Side-chain substitutions in an antibody Fv against a clostridial bS18 acetyltransferase

The binder covers a mostly helical surface of the [ribosomal protein bS18]-alanine N-acetyltransferase from Clostridia. A helix near the N-terminus runs through the middle of the site, with a second helical stretch on one side and a short piece of strand and a loop on the other. The binder is an antibody Fv of 221 residues. Every structure described here is modelled, and every effect on binding is a computed estimate rather than a measurement.

Target sequence: MMIRPMQESDLSTILEIEHACFPAPWAPQSFVSELRDNEYARYFCLEHEGNIIGYMGLWFILEEGHITNVAIAPGYQGMGGGEFLMRSVIDLMVKEGMERMTLEVRASNVSAQRLYERLGFATAGVRKGYYSDNREDALIMWLDIGKE

Starting Fv sequences: VH: EVQLQQSGPELVQPGASVKISCKTSGYTFTFSTMHWVKQSHGKSLEWIGGIKQFNGETSYKQSFKDKATLTVDKSSSTAYMELNSLTSEDSAVYYCATLEFKYWGQGTLVTVSA VL: DILLTQSPAILSVSPGERVSFSCRASQSIDISLHWFQQRINGSPRLLIEYADISISGIPSRFSGSGSGTDFTLTINSVESEDIADYYCQQLYSTVTTFGSGTKLEIK

Computed backbone of the complex, before any changes:
Amino acid sequence: MMIRPMQESDLSTILEIEHACFPAPWAPQSFVSELRDNEYARYFCLEHEGNIIGYMGLWFILEEGHITNVAIAPGYQGMGGGEFLMRSVIDLMVKEGMERMTLEVRASNVSAQRLYERLGFATAGVRKGYYSDNREDALIMWLDIGKE
Amino acid sequence: EVQLQQSGPELVQPGASVKISCKTSGYTFTFSTMHWVKQSHGKSLEWIGGIKQFNGETSYKQSFKDKATLTVDKSSSTAYMELNSLTSEDSAVYYCATLEFKYWGQGTLVTVSA
Amino acid sequence: DILLTQSPAILSVSPGERVSFSCRASQSIDISLHWFQQRINGSPRLLIEYADISISGIPSRFSGSGSGTDFTLTINSVESEDIADYYCQQLYSTVTTFGSGTKLEIK
């Protein structure tokens, strides 16, 4: 497995993953806008055997990474791809000066929470009713870098 | 390299059914939708329907809902389309396509004898 | 269903000329429009995805533009191998549709 920057030519594959993973996938124009117009955006593809099987995005603002999305295609989940993707991106962003990273995760998504905890994230708060589809709470998790 | 290989031409009688296969070779995109497209001689392309390869979820153009049945066999990386109650208006080339129509099969000619 | 109107039905040009194909949608489809080439007896070949994104392996003389309802495919300098039918496709709706096509003829 390897990671690389997302390119516009990846869009069809990324949208297939979006449609497979989420009931309300991002519109194509949202990804194009992030890649063309948002100087803070950092988007990465996870490759396995030469094919994209997942992606991750964040906004890097000053010293903070704010994760926008993490997705692994169905059929490739449970292979350690999510952990590999996130560790690889964290390592790259630390080289660019990132000192902390944050994300939101569903309170019900225990497997993702365990992954984030293995990566060093800790819960710092809760946003009540955050997810518009079912009004589920979000856990706010932070990763602090540089003490280890 | 990804390739979509369709089954060979079919000559069938009115009222019969036909089942067309589309086998993916190379890296398979099990998360993607396999689409089916009809092209009558000298006409444009017409979408029939699609099937999500990983869970079998289907969608159909309304006009094909009672005509076509889409299935997949994940173990063989093969998608299928069955066309029933064939008439001369079903004579066409049928394509499979995937990854948002980036990869296409070679087409399967179906001829319904008049 | 979203209707795609392609014009003209036939384009007849000389080698080396610049040619443009028009596709108009019956409603806004943002950037969700693909362009295809289909040579005689061939399968459709994707040229441009999402209005203006180039496909690897497609000659650089092909380019796309537009958003919303009006879209254009351009061949900067037509070559004899470009003799084909050209189709647009919208992917905005789950029920995807194709235009009626434009035939390119080379004088």
């Amino acid at each position: 497995m390897m990671i690389r920057p997302m390119q516009e030519s990846d869009l069809s594959t990324i949208l297939e993953i979006e449609h497979a993973c989420f009931p309300a996938p991002w519109a194509p124009q949202s990804f194009v806008s992030e890649l063309r117009d948002n100087e803070y955006a950092r988007y990465f593809c996870l490759e396995h055997e030469g094919n994209i099987i997942g992606y991750m995005g964040l906004w890097f603002i000053l010293e903070e990474g704010h994760i926008t999305n993490v997705a692994i295609a169905p059929g490739y989940q449970g292979m350690g791809g999510g952990e590999f993707l996130m560790r690889s991106v964290i390592d790259l962003m630390v080289k660019e000066g990132m000192e902390r990273m944050t994300l939101e995760v569903r309170a019900s998504n225990v497997s993702a929470q365990r992954l984030y905890e293995r990566l060093g994230f800790a819960t710092a708060g809760v946003r009540k009713g955050y997810y518009s589809d079912n009004r589920e709470d979000a856990l706010i998790m932070w990763l602090d870098i540089g003490k280890e | 390299e990804v390739q979509l290989q369709q089954s060979g031409p079919e000559l069938v009688q009115p009222g019969a059914s036909v089942k067309i296969s589309c086998k993916t070779s190379g890296y398979t995109f099990t998360f993607s939708t396999m689409h089916w497209v009809k092209q009558s001689h000298g006409k444009s392309l017409e979408w029939i329907g699609g099937i999500k390869q990983f869970n079998g979820e289907t969608s159909y153009k309304q006009s094909f809902k009672d005509k076509a049945t889409l299935t997949v066999d994940k173990s063989s990386s093969t998608a299928y389309m069955e066309l029933n109650s064939l008439t001369s208006e079903d004579s066409a080339v049928y394509y499979c396509a995937t990854l948002e129509f980036k990869y296409w099969g070679q087409g399967t000619l179906v001829t319904v004898s008049a | 269903d979203i209707l795609l109107t392609q014009s003209p039905a036939i384009l007849s040009v000389s080698p080396g000329e610049r040619v443009s194909f028009s596709c108009r949608a019956s409603q806004s489809i943002d950037i969700s429009l693909h362009w295809f080439q289909q040579r005689i007896n061939g399968s459709p070949r994707l040229l441009i995805e999402y209005a203006d994104i180039s496909i690897s392996g497609i000659p650089s003389r092909f380019s796309g533009s537009g958003s919303g309802t009006d879209f254009t495919l351009t061949i900067n300098s037509v070559e004899s191998e470009d003799i084909a039918d050209y189709y647009c496709q919208q992917l905005y709706s789950t029920v995807t549709t194709f235009g009626s096509g434009t035939k390119l003829e080379i004088k």

Heavy-chain and light-chain residues carry the prefixes H: and L:, and residues without a prefix belong to the target. Numbering runs sequentially along each chain and follows no antibody scheme. In the starting model, the heavy chain lies over Thr13, Glu16 and Ala20 and extends to Asn51 and the loop from Ala73 to Tyr76. The light chain covers Glu8, Leu11, Ser12 and Leu15, together with the stretch from Pro28 to Arg36. Each mutant is made from, and compared with, the best design so far, called the parent.

L:I31M, in CDR-L1, is predicted to hurt binding. L:Ile31 rests against Pro28, Gln29 and Val32, and methionine reaches the same residues, so the loss is not one of coverage. Elsewhere, H:Glu100 comes close to the like-charged Glu16. The contacts give no clear explanation, although a flexible methionine may fit this largely nonpolar patch less snugly than isoleucine.

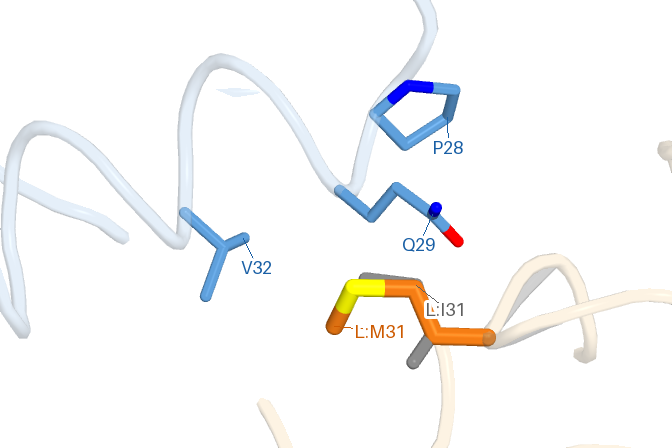
L:I31M beside Pro28, Gln29 and Val32, with the old side chain in gray, the new one in orange and target residues in blue. These views use one predicted model apiece and draw its polar contacts as dashes; the text counts only contacts that most of the models share.

With L:I31Y, the resulting Fv is expected to be a much looser binder than the parent. The mutant cannot be placed reliably on the target, so no new contacts can be assigned. An aromatic ring may be too bulky for the space that isoleucine fills against Pro28, Gln29 and Val32.

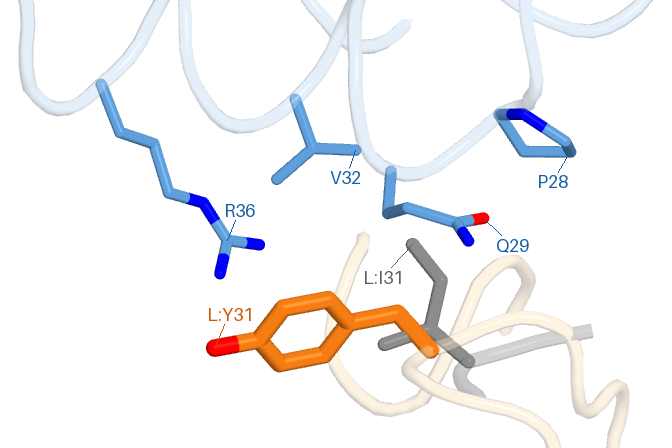
L:I31Y with Pro28, Gln29, Val32 and Arg36.

The mutant carrying H:T33L/H:K102A/L:I31E falls far below the parent in predicted binding. Its position on the target is uncertain. In the parent, H:Thr33 of CDR-H1 hydrogen-bonds to Glu16 through its backbone, while H:Lys102 of CDR-H3 only grazes Ser9 and Ser12. A glutamate at L:31 would put a charge against proline and valine, which is plausibly costly, but the three effects cannot be separated.

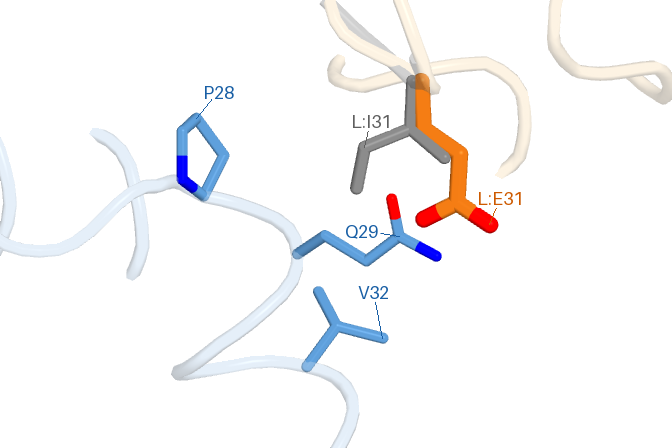
L:I31E, overlaid on the parent's pose, with Pro28, Gln29 and Val32.

H:Y27D/H:F29D/H:F54H appears, in the prediction, to hurt binding severely. Again, no dependable arrangement of the complex emerges. Three aromatic residues are replaced together: H:Tyr27, which contacts Asn51 and hydrogen-bonds to Tyr76; H:Phe29, which brushes Asn51; and H:Phe54 of CDR-H2, which lies against Ala20 and Pro74. Lost nonpolar surface and added negative charge are both possible causes, and no single substitution can be blamed.

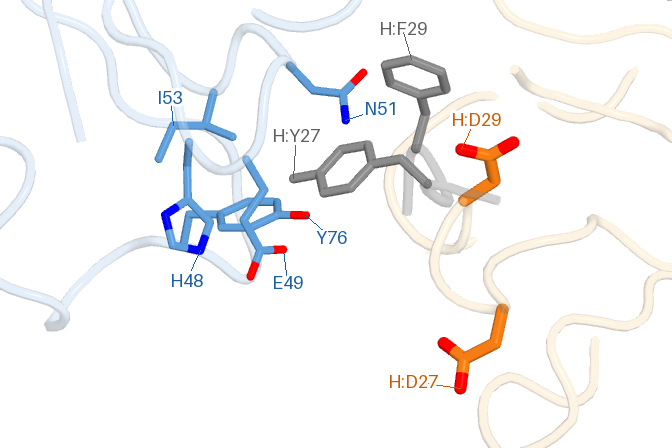
H:Y27D and H:F29D, overlaid on the parent's pose, with His48, Glu49, Asn51, Ile53 and Tyr76.

H:S32A, in CDR-H1, gives a predicted tighter binder than the parent. Serine and alanine both sit against Glu16, so the contacts do not account for the gain. The serine hydroxyl makes no hydrogen bond to the target, and removing it may spare the cost of burying an unpaired polar group. This mutant becomes the parent.

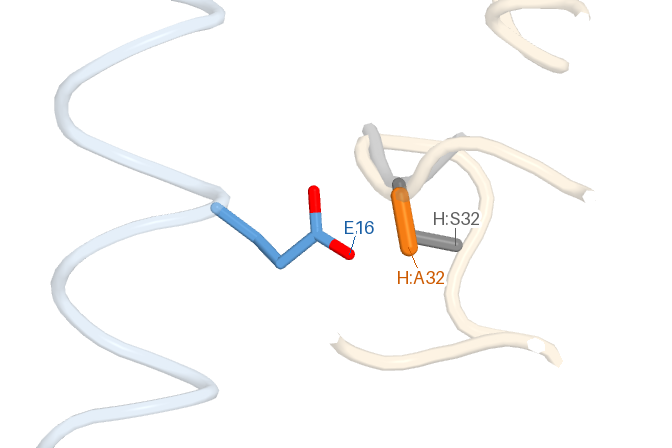
H:S32A next to Glu16.

The mutant carrying L:I31V underperforms the parent in modelled binding. Valine keeps the contacts with Pro28 and Gln29 but no longer reaches Val32, and H:Glu100 again approaches Glu16. Together with the methionine and tyrosine results, this suggests that the patch needs both the length and the branched shape of isoleucine.

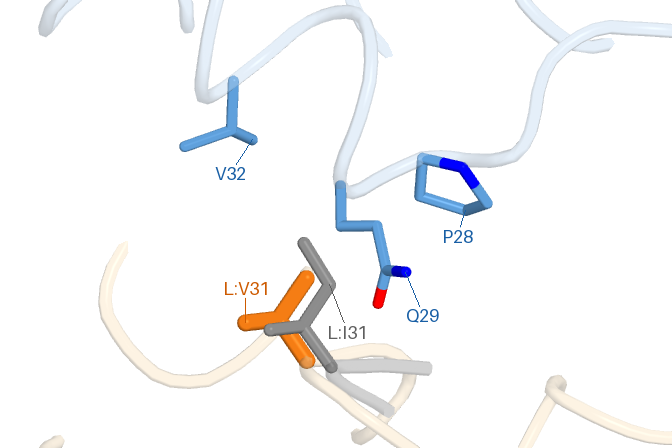
L:I31V with Pro28, Gln29 and Val32.

L:Y50W, in CDR-L2, is predicted to help binding. Tryptophan retains the tyrosine's contacts with Leu11, Leu15 and Pro28 and adds a hydrogen bond to Ser12. The indole seems well suited to this spot, offering a broad face to the nonpolar residues and an NH to the neighboring serine. H:Glu100 lies near Glu16 here too, so that proximity does not by itself prevent a gain. L:Y50W joins H:S32A in the parent.

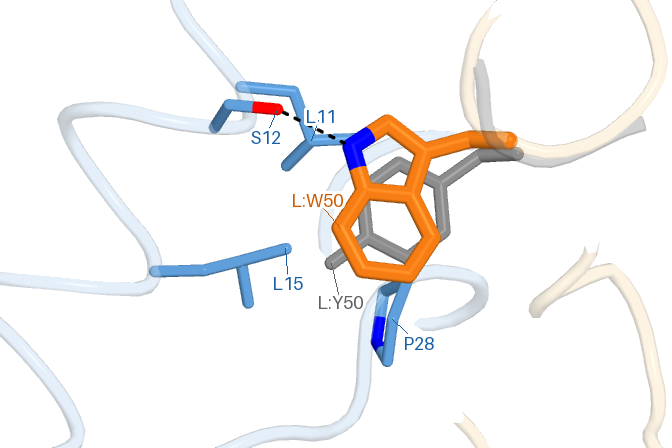
L:Y50W with Leu11, Ser12, Leu15 and Pro28.

L:I53T, also in CDR-L2, yields an Fv expected to bind more loosely than the parent. L:Ile53 leans against Glu8, whereas the smaller, more polar threonine makes only glancing contact with Glu8, Ser9 and Arg36. L:Asp52, the salt-bridge partner of Arg36, also ends up near the like-charged Glu8. Poorer packing and this repulsion may both contribute.

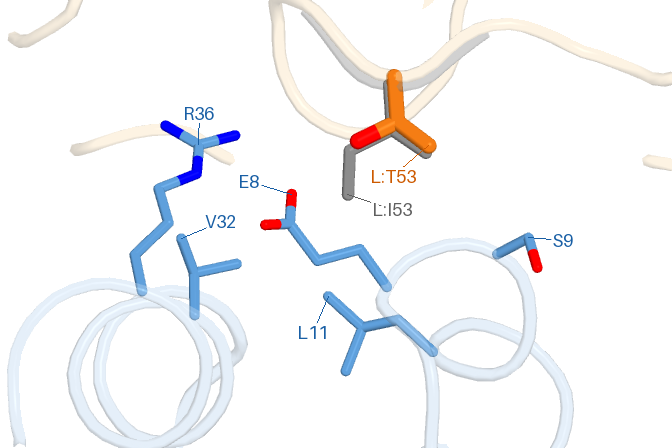
L:I53T with Glu8, Ser9, Leu11, Val32 and Arg36.

The mutant carrying L:I53K greatly underperforms the parent in predicted binding. Lysine contacts Glu8 and Leu11 and forms a salt bridge with Glu8, but its charge also comes close to Arg36. Repulsion from the arginine and the cost of desolvating the amine probably outweigh the new ion pair. With opposite target charges so close together, a nonpolar side chain seems to serve better.

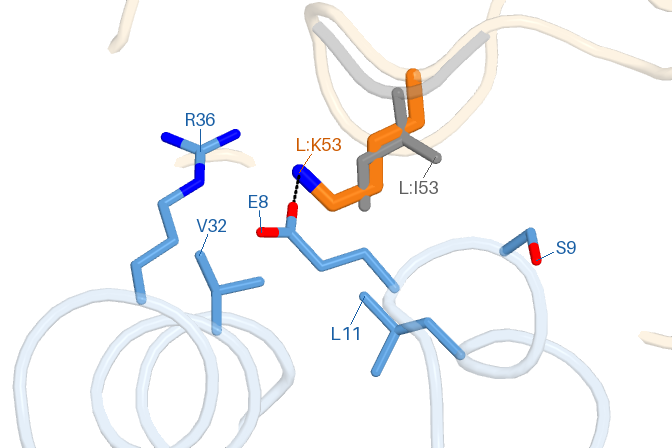
L:I53K with Glu8, Ser9, Leu11, Val32 and Arg36.

H:Y27V, in CDR-H1, seems not to matter for computed binding. Valine still touches Asn51 but cannot make the tyrosine's hydrogen bond to Tyr76. That bond and the aromatic ring therefore appear to contribute little, and the parent is kept.

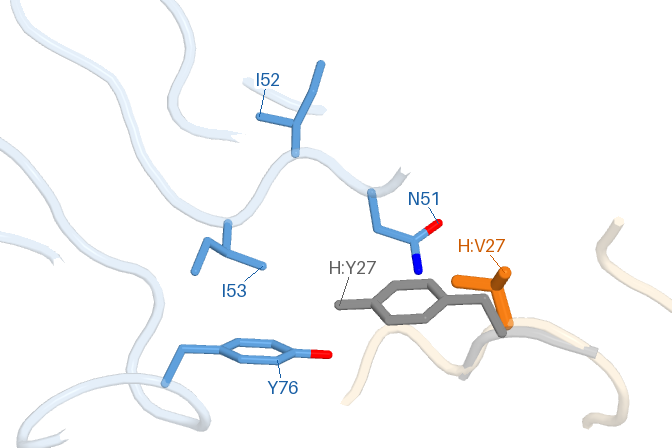
H:Y27V with Asn51, Ile52, Ile53 and Tyr76.

With the framework substitution L:E49Y, the Fv is predicted to be a far looser binder than the parent. L:Glu49 hydrogen-bonds to Ser12. Tyrosine instead lies against Ser9 and Ser12 and bonds to the backbone of Glu8 and Ser9. Ser12 gains a bond to the backbone of H:Leu99 but loses those to both L:49 and L:Trp50. The ring likely disrupts a polar arrangement that its new contacts cannot replace.

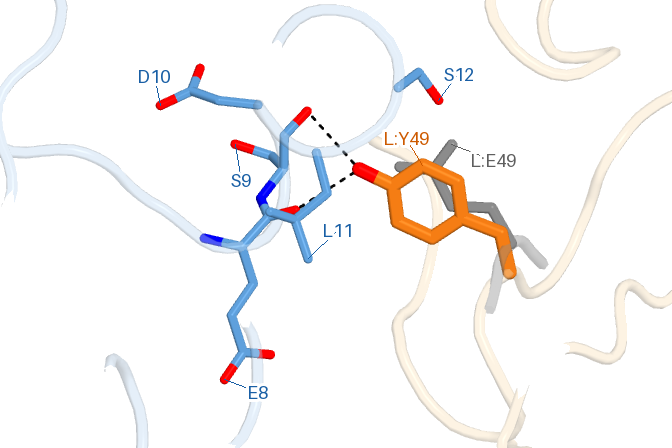
L:E49Y beside the target segment from Glu8 to Ser12.

The mutant carrying H:F29R, in CDR-H1, trails the parent in modelled binding. H:Phe29 has no persistent target contact in this parent, and arginine only skims Thr13, Ile52 and Tyr76. Meanwhile, H:Leu99 of CDR-H3 loses its contact with Thr13, and H:Tyr27 its apparently dispensable bond to Tyr76. The effect may be indirect, with phenylalanine supporting the loop shape that positions other residues.

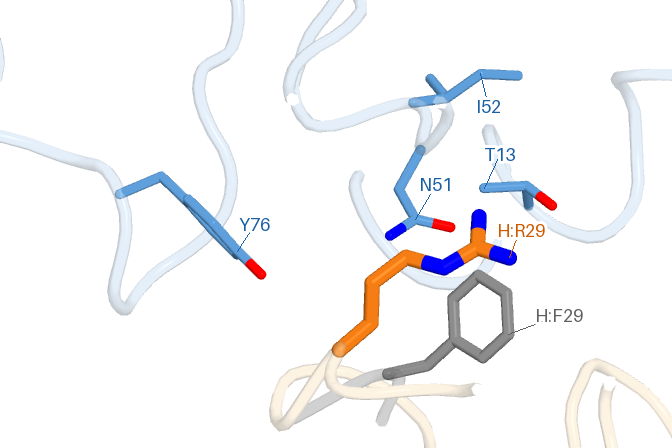
H:F29R with Thr13, Asn51, Ile52 and Tyr76.

H:Y27R is predicted to make little difference to binding. Arginine keeps the contact with Asn51 and trades the hydrogen bond to Tyr76 for one to the backbone of Gly50. Since tyrosine, valine and arginine fare alike, this edge of the interface appears tolerant of both size and polarity. The parent is unchanged.

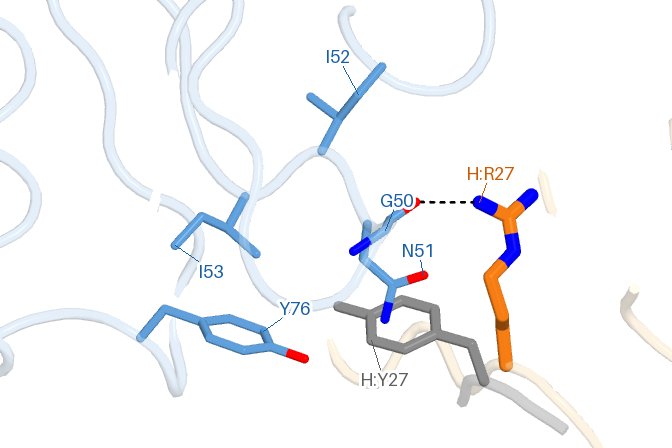
H:Y27R with Gly50, Asn51, Ile52, Ile53 and Tyr76.

L:S32D/L:E49R/L:I53L produces a much looser predicted binder than the parent. The complex is too poorly defined to show new contacts. L:Ser32 of CDR-L1, which sits just within reach of Pro28, acquires a charge; the Ser12 partner at L:49 has its charge reversed; and the side chain against Glu8 changes shape. The earlier single mutants show that L:49 and L:53 are sensitive, but they do not identify the cause here.

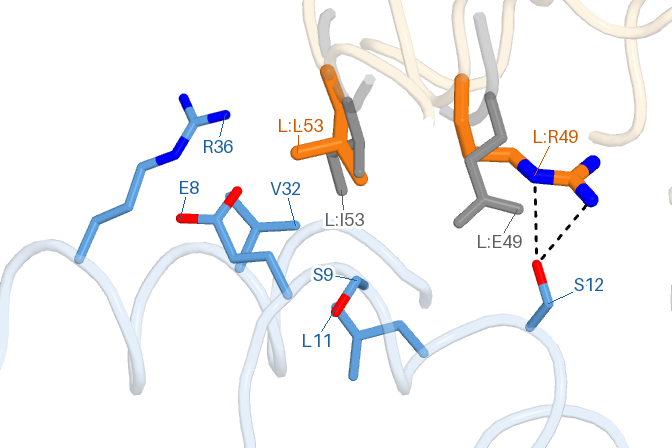
L:I53L and L:E49R with Glu8, Ser9, Leu11, Ser12, Val32 and Arg36.

The mutant carrying L:D30E, in CDR-L1, roughly matches the parent in computed binding. Aspartate both touches and hydrogen-bonds to Gln29, while the longer glutamate keeps only the contact. The bond is probably worth little, as is common where water can substitute for a partner. L:Asp30 is retained.

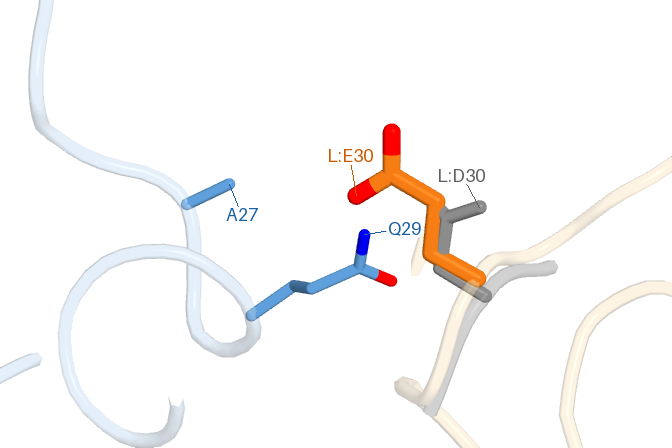
L:D30E with Ala27 and Gln29.

H:Y27D/H:F31Y/H:E100M is predicted to help binding. H:Asp27 stays against Asn51 without the bond to Tyr76. H:Tyr31, in CDR-H1, preserves the phenylalanine's contacts with Thr13, Glu16, Ile17 and Ala73, adds Tyr76, and hydrogen-bonds to the backbone of Ile52. In CDR-H3, H:Met100 keeps the contacts with Ser12 and Glu16 and the backbone bond to Glu16. It gives up the glutamate's hydrogen bond to His19, but reaches Leu15 and removes a negative charge from beside Glu16.

The new bond at H:31 and the relief of repulsion at H:100 are both reasonable sources of the gain, though neither is tested alone. The result also suggests that H:Y27D was not sufficient to cause the loss seen with H:Y27D/H:F29D/H:F54H. All three substitutions pass into the parent.

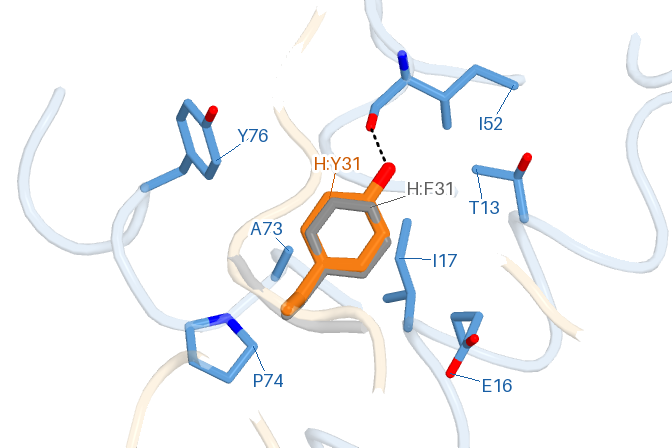
H:F31Y with Thr13, Glu16, Ile17, Ile52, Ala73, Pro74 and Tyr76.

With H:F54Y/L:I31V/L:S32L, the Fv is expected to bind far more loosely than the parent. H:Tyr54 lies against Ala20 and Pro74 just as phenylalanine does. L:Leu32 now presses against Pro28, while L:Val31 touches only Gln29, having lost Pro28 and Val32. L:I31V was unfavorable alone and probably contributes, and the leucine may crowd it away from the proline, but the shares of the three substitutions remain unresolved.

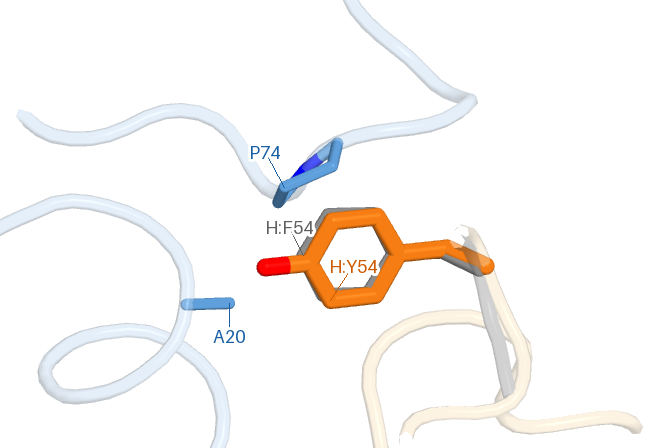
H:F54Y with Ala20 and Pro74.

The best design overall carries H:Y27D/H:F31Y/H:S32A/H:E100M/L:Y50W. Its interface is modelled with confidence, and its predicted binding is far better than that of the starting Fv.

Final Fv sequences: VH: EVQLQQSGPELVQPGASVKISCKTSGDTFTYATMHWVKQSHGKSLEWIGGIKQFNGETSYKQSFKDKATLTVDKSSSTAYMELNSLTSEDSAVYYCATLMFKYWGQGTLVTVSA VL: DILLTQSPAILSVSPGERVSFSCRASQSIDISLHWFQQRINGSPRLLIEWADISISGIPSRFSGSGSGTDFTLTINSVESEDIADYYCQQLYSTVTTFGSGTKLEIK

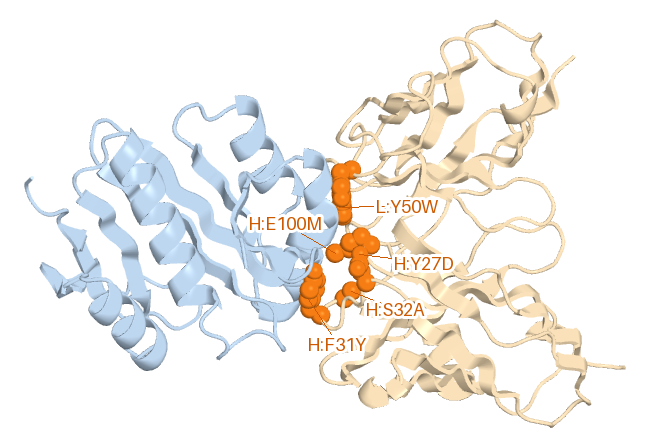
The final complex, with the target in pale blue, the binder in pale orange and side chains that differ from the start as orange spheres.

The predictions favor a binder that surrounds Glu16 with backbone hydrogen bonds, from H:Thr33, H:Leu99 and H:Met100, and with uncharged side chains. Alanine is preferred to serine at H:32. Methionine at H:100 and a tyrosine at H:31 that reaches the Ile52 backbone are favored as part of a combination, and H:Phe54 covers Ala20 and Pro74. On the light chain, the models favor tryptophan at L:50 over Leu11, Leu15 and Pro28, with both it and L:Glu49 bonding to Ser12. They also favor isoleucine at L:31, spanning Pro28 to Val32, and at L:53, against Glu8 and next to the salt bridge between L:Asp52 and Arg36.

H:27 accepts varied side chains, and L:30 takes either acidic residue. The predictions argue against a shorter, more flexible or aromatic residue at L:31, a small polar or positive one at L:53, tyrosine at L:49 and arginine at H:29. On this surface, a new salt bridge or hydrogen bond is not expected to pay when it brings like charges together or displaces the bonds to Ser12.